Biochemist: Which surface does this nanobody cover on its target, a DNA-binding MarR family transcriptional regulator? Both sequences are numbered sequentially, without antibody numbering.

Target: MKSAENQQQTVAGGRASDKQSLRNWLKLLKSTKHVEAVIREKLRQEFDTTLPRFDVMAALYRFEGGLKMTELSAALRVSNGNVTGIVERLVSDGSVLRVPVAGDKRAMLVRLTQKGREEFEAMAAAHEQWISEIFSVLSPAQSAELVTVIDTIEHALALQDEHDHLA

Starting nanobody: EVQLVESGGGTVQPGGSLRLSCEVSGTIYGAPRFGWDRQAPGKQRELVATIGSSGRTKYADSVKGRFAISRDKDKNTVYLEMNNLKPEDTAVYYCDVKQWRRGSKGPVNSWGQGTQVTVSS

Backbone model:
Amino acid sequence: MKSAENQQQTVAGGRASDKQSLRNWLKLLKSTKHVEAVIREKLRQEFDTTLPRFDVMAALYRFEGGLKMTELSAALRVSNGNVTGIVERLVSDGSVLRVPVAGDKRAMLVRLTQKGREEFEAMAAAHEQWISEIFSVLSPAQSAELVTVIDTIEHALALQDEHDHLA
Amino acid sequence: EVQLVESGGGTVQPGGSLRLSCEVSGTIYGAPRFGWDRQAPGKQRELVATIGSSGRTKYADSVKGRFAISRDKDKNTVYLEMNNLKPEDTAVYYCDVKQWRRGSKGPVNSWGQGTQVTVSS
Repeated sequence: MKSAENQQQTVAGGRASDKQSLRNWLKLLKSTKHVEAVIREKLRQEFDTTLPRFDVMAALYRFEGGLKMTELSAALRVSNGNVTGIVERLVSDGSVLRVPVAGDKRAMLVRLTQKGREEFEAMAAAHEQWISEIFSVLSPAQSAELVTVIDTIEHALALQDEHDHLA
Repeated sequence: EVQLVESGGGTVQPGGSLRLSCEVSGTIYGAPRFGWDRQAPGKQRELVATIGSSGRTKYADSVKGRFAISRDKDKNTVYLEMNNLKPEDTAVYYCDVKQWRRGSKGPVNSWGQGTQVTVSS
């Protein structure tokens, strides 16, 4: 009985099989979802918060000057749910505020308050520790190889994006 | 560093009530989780109640409905209201705080010296 994975060898570049790439993707996806589920539960248990709320605060923490709502939604495209509702709750909690853009009275930014920054820093410290624990099963060599593989994929995707834009 | 000082313990008859207090001083980071633990003689220390920075509370099954944890940020005090006390509630009660600080190798835990609660007829 012949395996279906030998039916299409159309990619230049010497890959063993198109089916192996699909298997690799499905394992990566499953593992990523599992890690997220662990982190989501730890955020719920330790901080009574959700992963989308954490992600909003993380984006605002990274961009200290604030983001327009459109920029925030774009930064969180995998968490495109109720971003507006999350921001409203964060404003109500005193963790986020809206500020006008200097010289543009129609533009508003969303940014963390000092309270919000301190809250996020605590959650980020815990999150970093949880990630460290989850990945502690990897040797230093395995960790380095993982980074190399991911960087290779990301570089290729970035090149493809540039090619598509030139069309 | 954080200091936690418990008070309000004592002896009470079954069915009675006590209110424990925990005065908090020192540095508190942005998302502390306060709690009360207890340890009866010859028993392992067990969690009784926690209160997170959002104000959400959690309770051990053995005390749910009888105990209430609260926090007064203005007074820097954490309370445990204990009602309908039973002999099995007899223990030393400890106030604690769990905090996360960047650069630490894990959560920073602090606790007080404890206050004795005795429920006897």

Structural biologist: It covers the target's helix end and loop from R44 to D48, plus a helical face around A122 to W130. Every structure, gain and loss here is computed rather than measured. Each variant is compared with the parent, the best design so far.

Biochemist: What do the nanobody mutations R33K and R56P do?

Structural biologist: They are predicted to be very harmful. In the parent, CDR1's R33 hydrogen-bonds to the backbone of target Q45 and E46 and forms a salt bridge with D48, against which CDR2's R56 rests. The variant has no reliable pose. Lysine offers fewer hydrogen-bond donors and proline constrains the backbone, so either could matter.

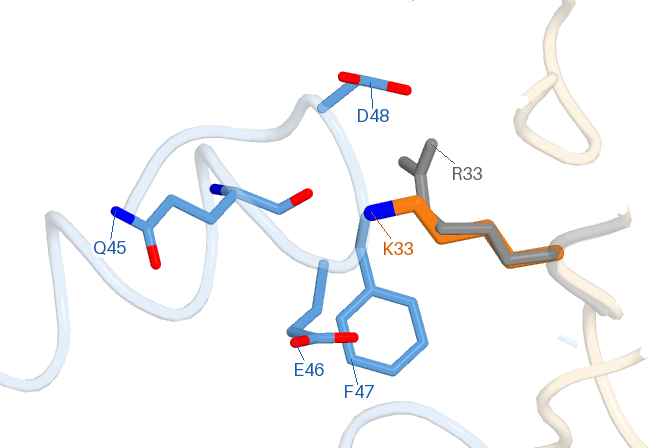
R33K near target Q45, E46, F47 and D48, overlaid on the parent's pose, with the old side chain gray, the new orange and target residues blue. Only one of the repeated predictions is pictured each time, with dashes for its possible hydrogen bonds; the description keeps to bonds found in a majority of the models.

Biochemist: And G30Y with R101F?

Structural biologist: This pair is computed to be strongly unfavorable. G30 in CDR1 only grazes target E118, E119 and A122, and R101 in CDR3 brushes A125. The aromatic rings may not fit, but the variant's placement is too uncertain to tell.

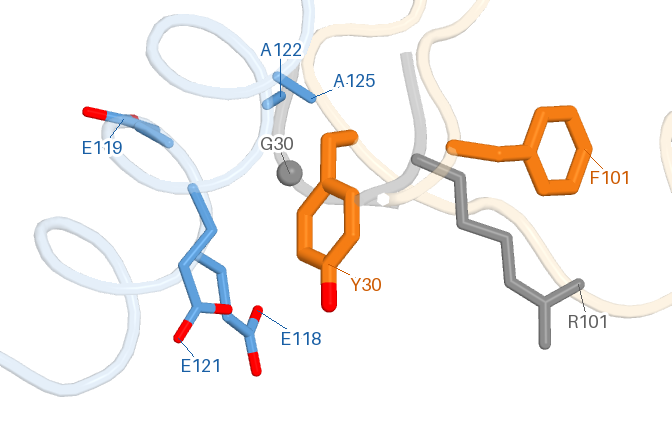
G30Y and R101F on the parent's pose, near target E118, E119, A122 and A125.

Biochemist: How does G30L with R33E fare?

Structural biologist: It is predicted to be very harmful, leaving no dependable pose. Glutamate cannot donate R33's hydrogen bonds and would probably repel target D48, although the leucine could also contribute.

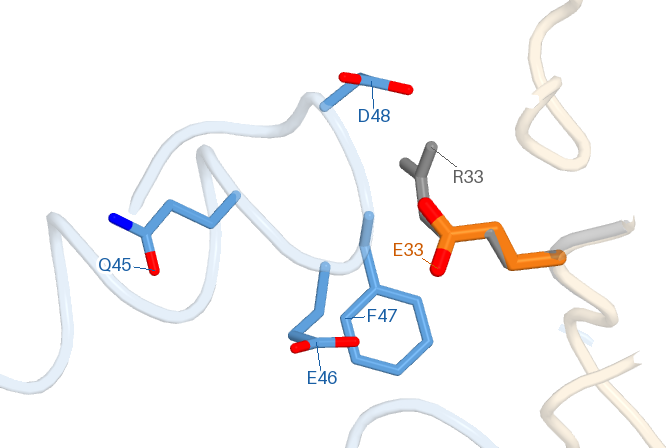
R33E on the parent's pose, beside target Q45, E46 and D48.

Biochemist: What about G52K and K98L?

Structural biologist: Together they are computed to be highly unfavorable, and the complex is poorly defined. Leucine cannot keep the salt bridge from CDR3's K98 to target E46. In CDR2, G52 sits at the edge of target D48, where lysine suits the charge but may lack room.

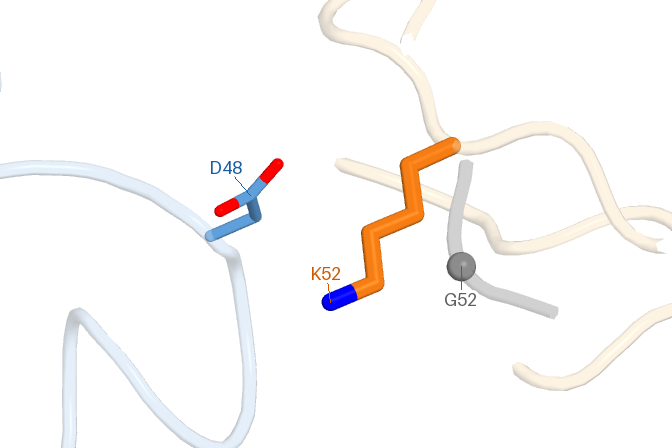
G52K beside target D48.

Biochemist: What happens with G30P and T57I?

Structural biologist: The variant is predicted to be severely harmful. T57 in CDR2 has no lasting target contact and G30 only faint ones, so lost contacts hardly explain the unsettled pose. Proline might distort CDR1.

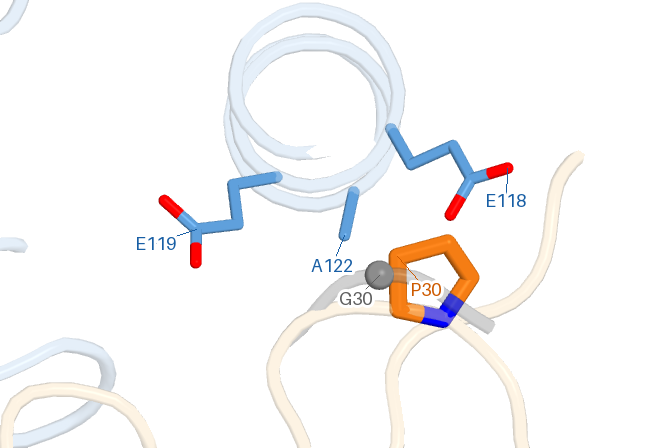
G30P near target E118, E119 and A122.

Biochemist: And G30P with G106S?

Structural biologist: That is also computed to be strongly unfavorable, with no trustworthy placement. G106 in CDR3 just skims target Q129. Both mutations replace glycine, which allows backbone angles that other residues resist, so loop shape may be involved.

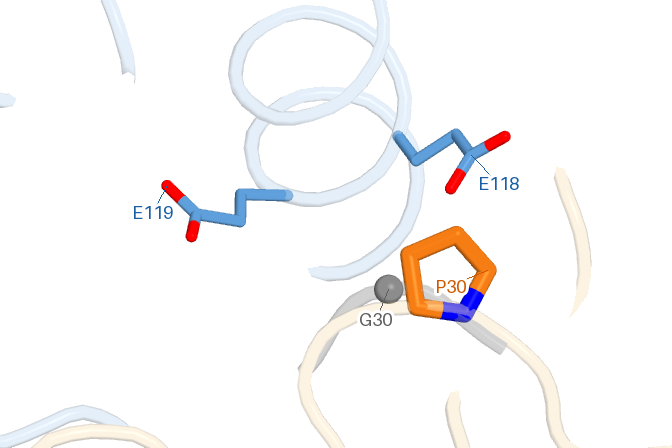
G30P on the parent's pose, near target E118 and E119.

Biochemist: What comes of G30W and R101N?

Structural biologist: These are predicted to be very harmful, and the pose is again uncertain. R101's light touch on target A125 explains little. Tryptophan could crowd the helix bearing E118 and E119, while asparagine removes a positive charge near an acidic surface.

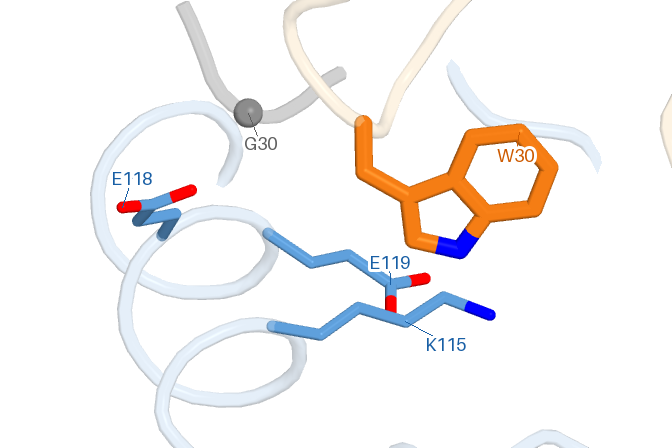
G30W near target K115, E118 and E119.

Biochemist: How about R33K with S54R?

Structural biologist: This combination is predicted to be very helpful, and it becomes the parent. K33 keeps the hydrogen bond to target Q45's backbone and lies against E46, giving up the E46 backbone bond and the D48 salt bridge. In CDR2, S54 hydrogen-bonded to target D48. R54 bonds to that residue's backbone, packs against R53 despite their like charges, and reaches D93 for a salt bridge.

Arginine's reach plausibly helps, though neither mutation appears alone. The result also suggests that R56P was the trouble in the earlier R33K variant, unless R54 compensates here.

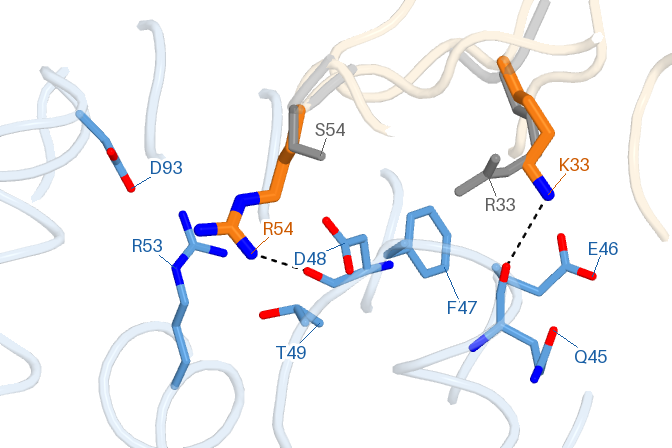
S54R and R33K with target Q45, E46, D48, R53 and D93.

Biochemist: On that parent, what do G30L and K98Y do?

Structural biologist: They are computed to be highly unfavorable, and no clear pose emerges. Tyrosine cannot supply K98's charge to target E46, and leucine adds bulk where G30 approached the helix. Either might be responsible.

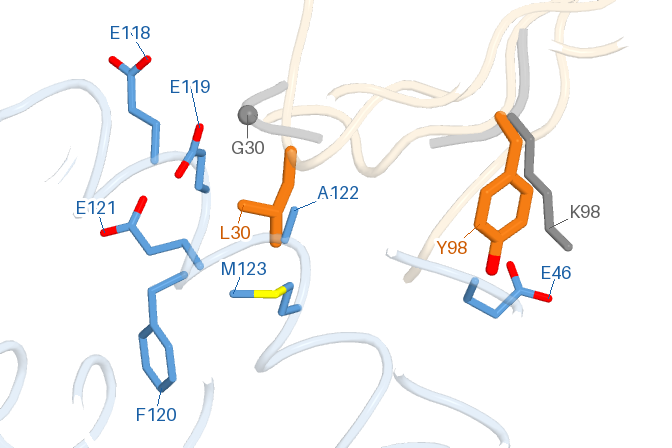
G30L and K98Y on the parent's pose, near target E46, E118, E119 and A122.

Biochemist: And R101K with V108I?

Structural biologist: These CDR3 mutations are computed to be favorable, and both are carried forward. K101 brushes target A125 just as R101 did, and I108, like V108, makes no persistent target contact. The contacts at these positions leave the gain unexplained.

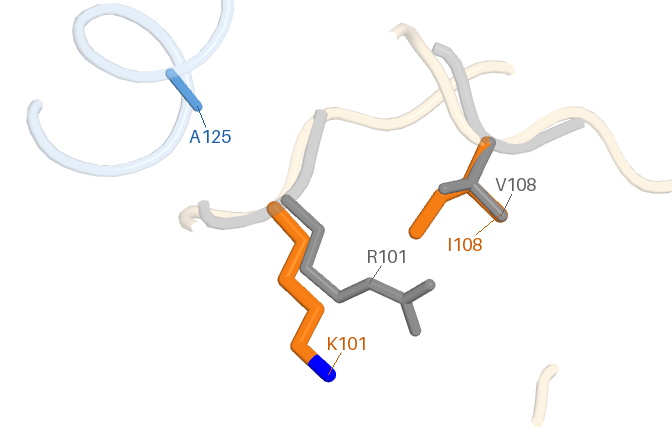
R101K and V108I, with target A125.

Biochemist: What about G30K and G106V?

Structural biologist: The pair is predicted to be very harmful, with no credible placement. Lysine might seem a match for target E118 and E119, but it needs space, as does branched valine near Q129. Losing either glycine could also strain a loop.

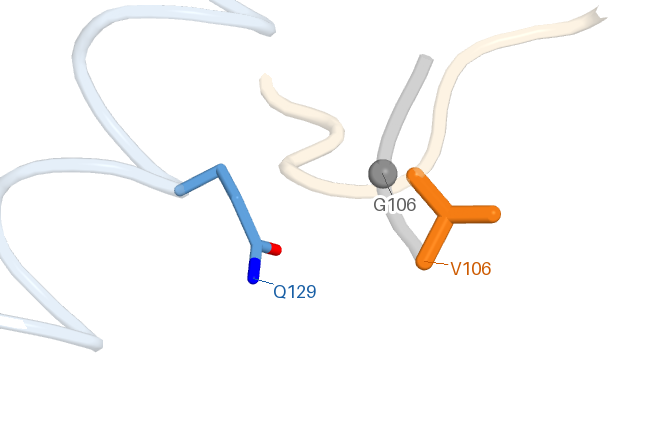
G106V on the parent's pose, beside target Q129.

Biochemist: How do R54L and R102D fare?

Structural biologist: They are computed to be strongly unfavorable, leaving the pose in doubt. Leucine cannot form R54's salt bridge with target D93. In this parent, CDR3's R102 hydrogen-bonds to target Y61 and rests on E121, which aspartate would probably repel.

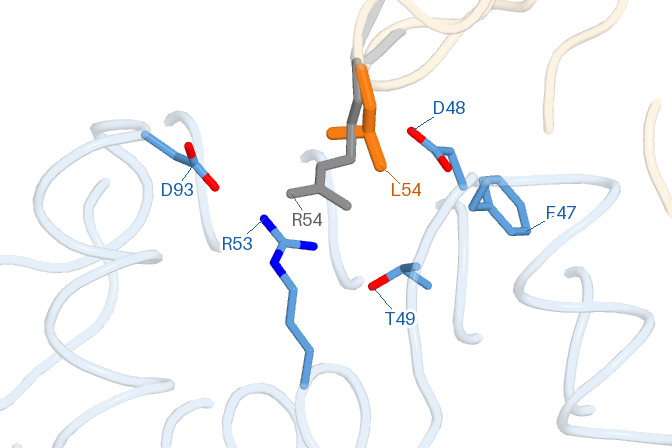
R54L on the parent's pose, near target D48, R53 and D93.

Biochemist: And A31I with R56Y?

Structural biologist: This variant is predicted to be severely harmful and has no convincing pose. A31 in CDR1 sits against target F47, where isoleucine may be too large. R56, though near target R44's like charge, forms a salt bridge with D48 in this parent, and tyrosine cannot replace that.

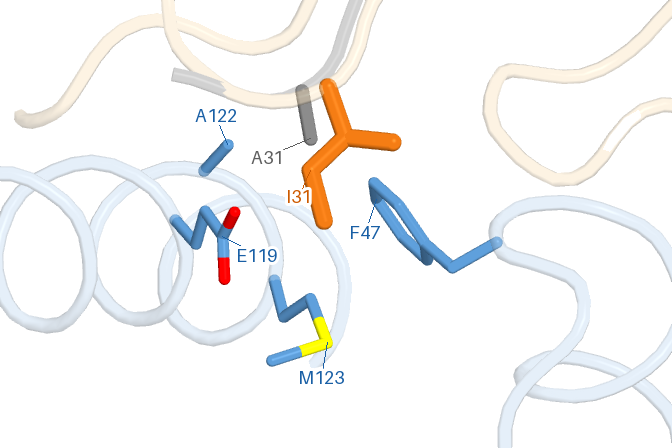
A31I near target F47, E119, A122 and M123.

Biochemist: What do A31F and K101R give?

Structural biologist: They are computed to be highly unfavorable, with the placement unresolved. K101R restores an arginine that earlier parents accommodated near target A125, so suspicion falls mainly on phenylalanine overfilling the space beside F47. The reversal may still cost something.

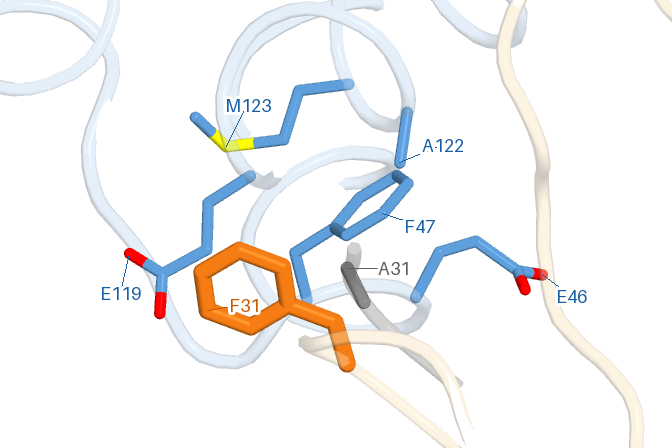
A31F near target E46, F47, A122 and M123.

Biochemist: What about W100I with R102G?

Structural biologist: Those are predicted to be very harmful, and the complex is ill-defined. W100 in CDR3 spreads across target F47, A122, A125, A126 and Q129, a patch isoleucine is probably too small to cover. Glycine also removes the side chain that meets Y61 and E121.

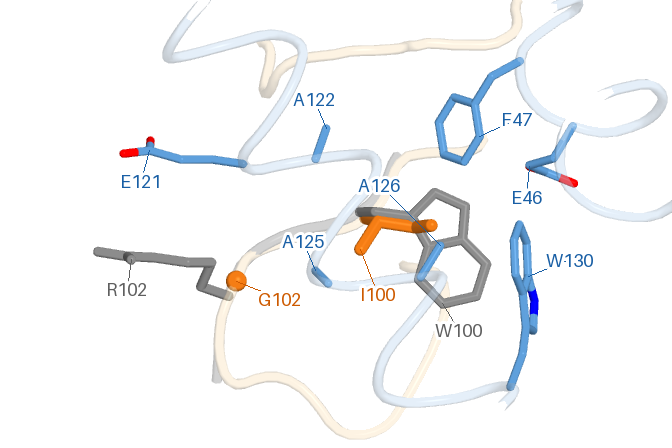
W100I and R102G on the parent's pose, near target F47, E121, A122, A125 and A126.

Biochemist: Which design comes out best overall?

Structural biologist: The one carrying R33K, S54R, R101K and V108I. It is predicted to be far better than the start, with moderate confidence in its interface.

Final nanobody: EVQLVESGGGTVQPGGSLRLSCEVSGTIYGAPKFGWDRQAPGKQRELVATIGSRGRTKYADSVKGRFAISRDKDKNTVYLEMNNLKPEDTAVYYCDVKQWKRGSKGPINSWGQGTQVTVSS

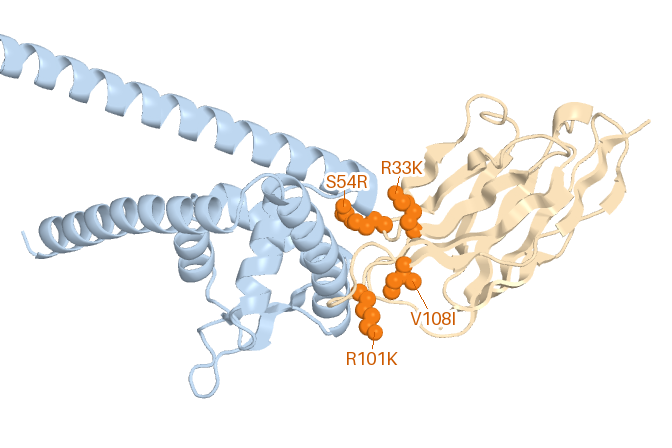
The final complex, with the target pale blue, the nanobody pale orange and side chains differing from the start as orange spheres.

Biochemist: So what does this target want from a binder?

Structural biologist: The predictions favor a hydrophobic center ringed by positive side chains. On the nanobody, that means a broad aromatic, W100, over target F47 and the alanine-rich helix, with small A31 alongside. K33 and K98 pair with target E46, R56 with D48, and R54 with D93. K58 hydrogen-bonds to target Q45, and R102 to Y61.

They argue against neutral or acidic replacements at the nanobody's salt bridges and R102, added bulk at A31, a smaller residue at W100, and replacing G30, G52 or G106. Because every variant carries paired mutations, each single-position preference remains an inference.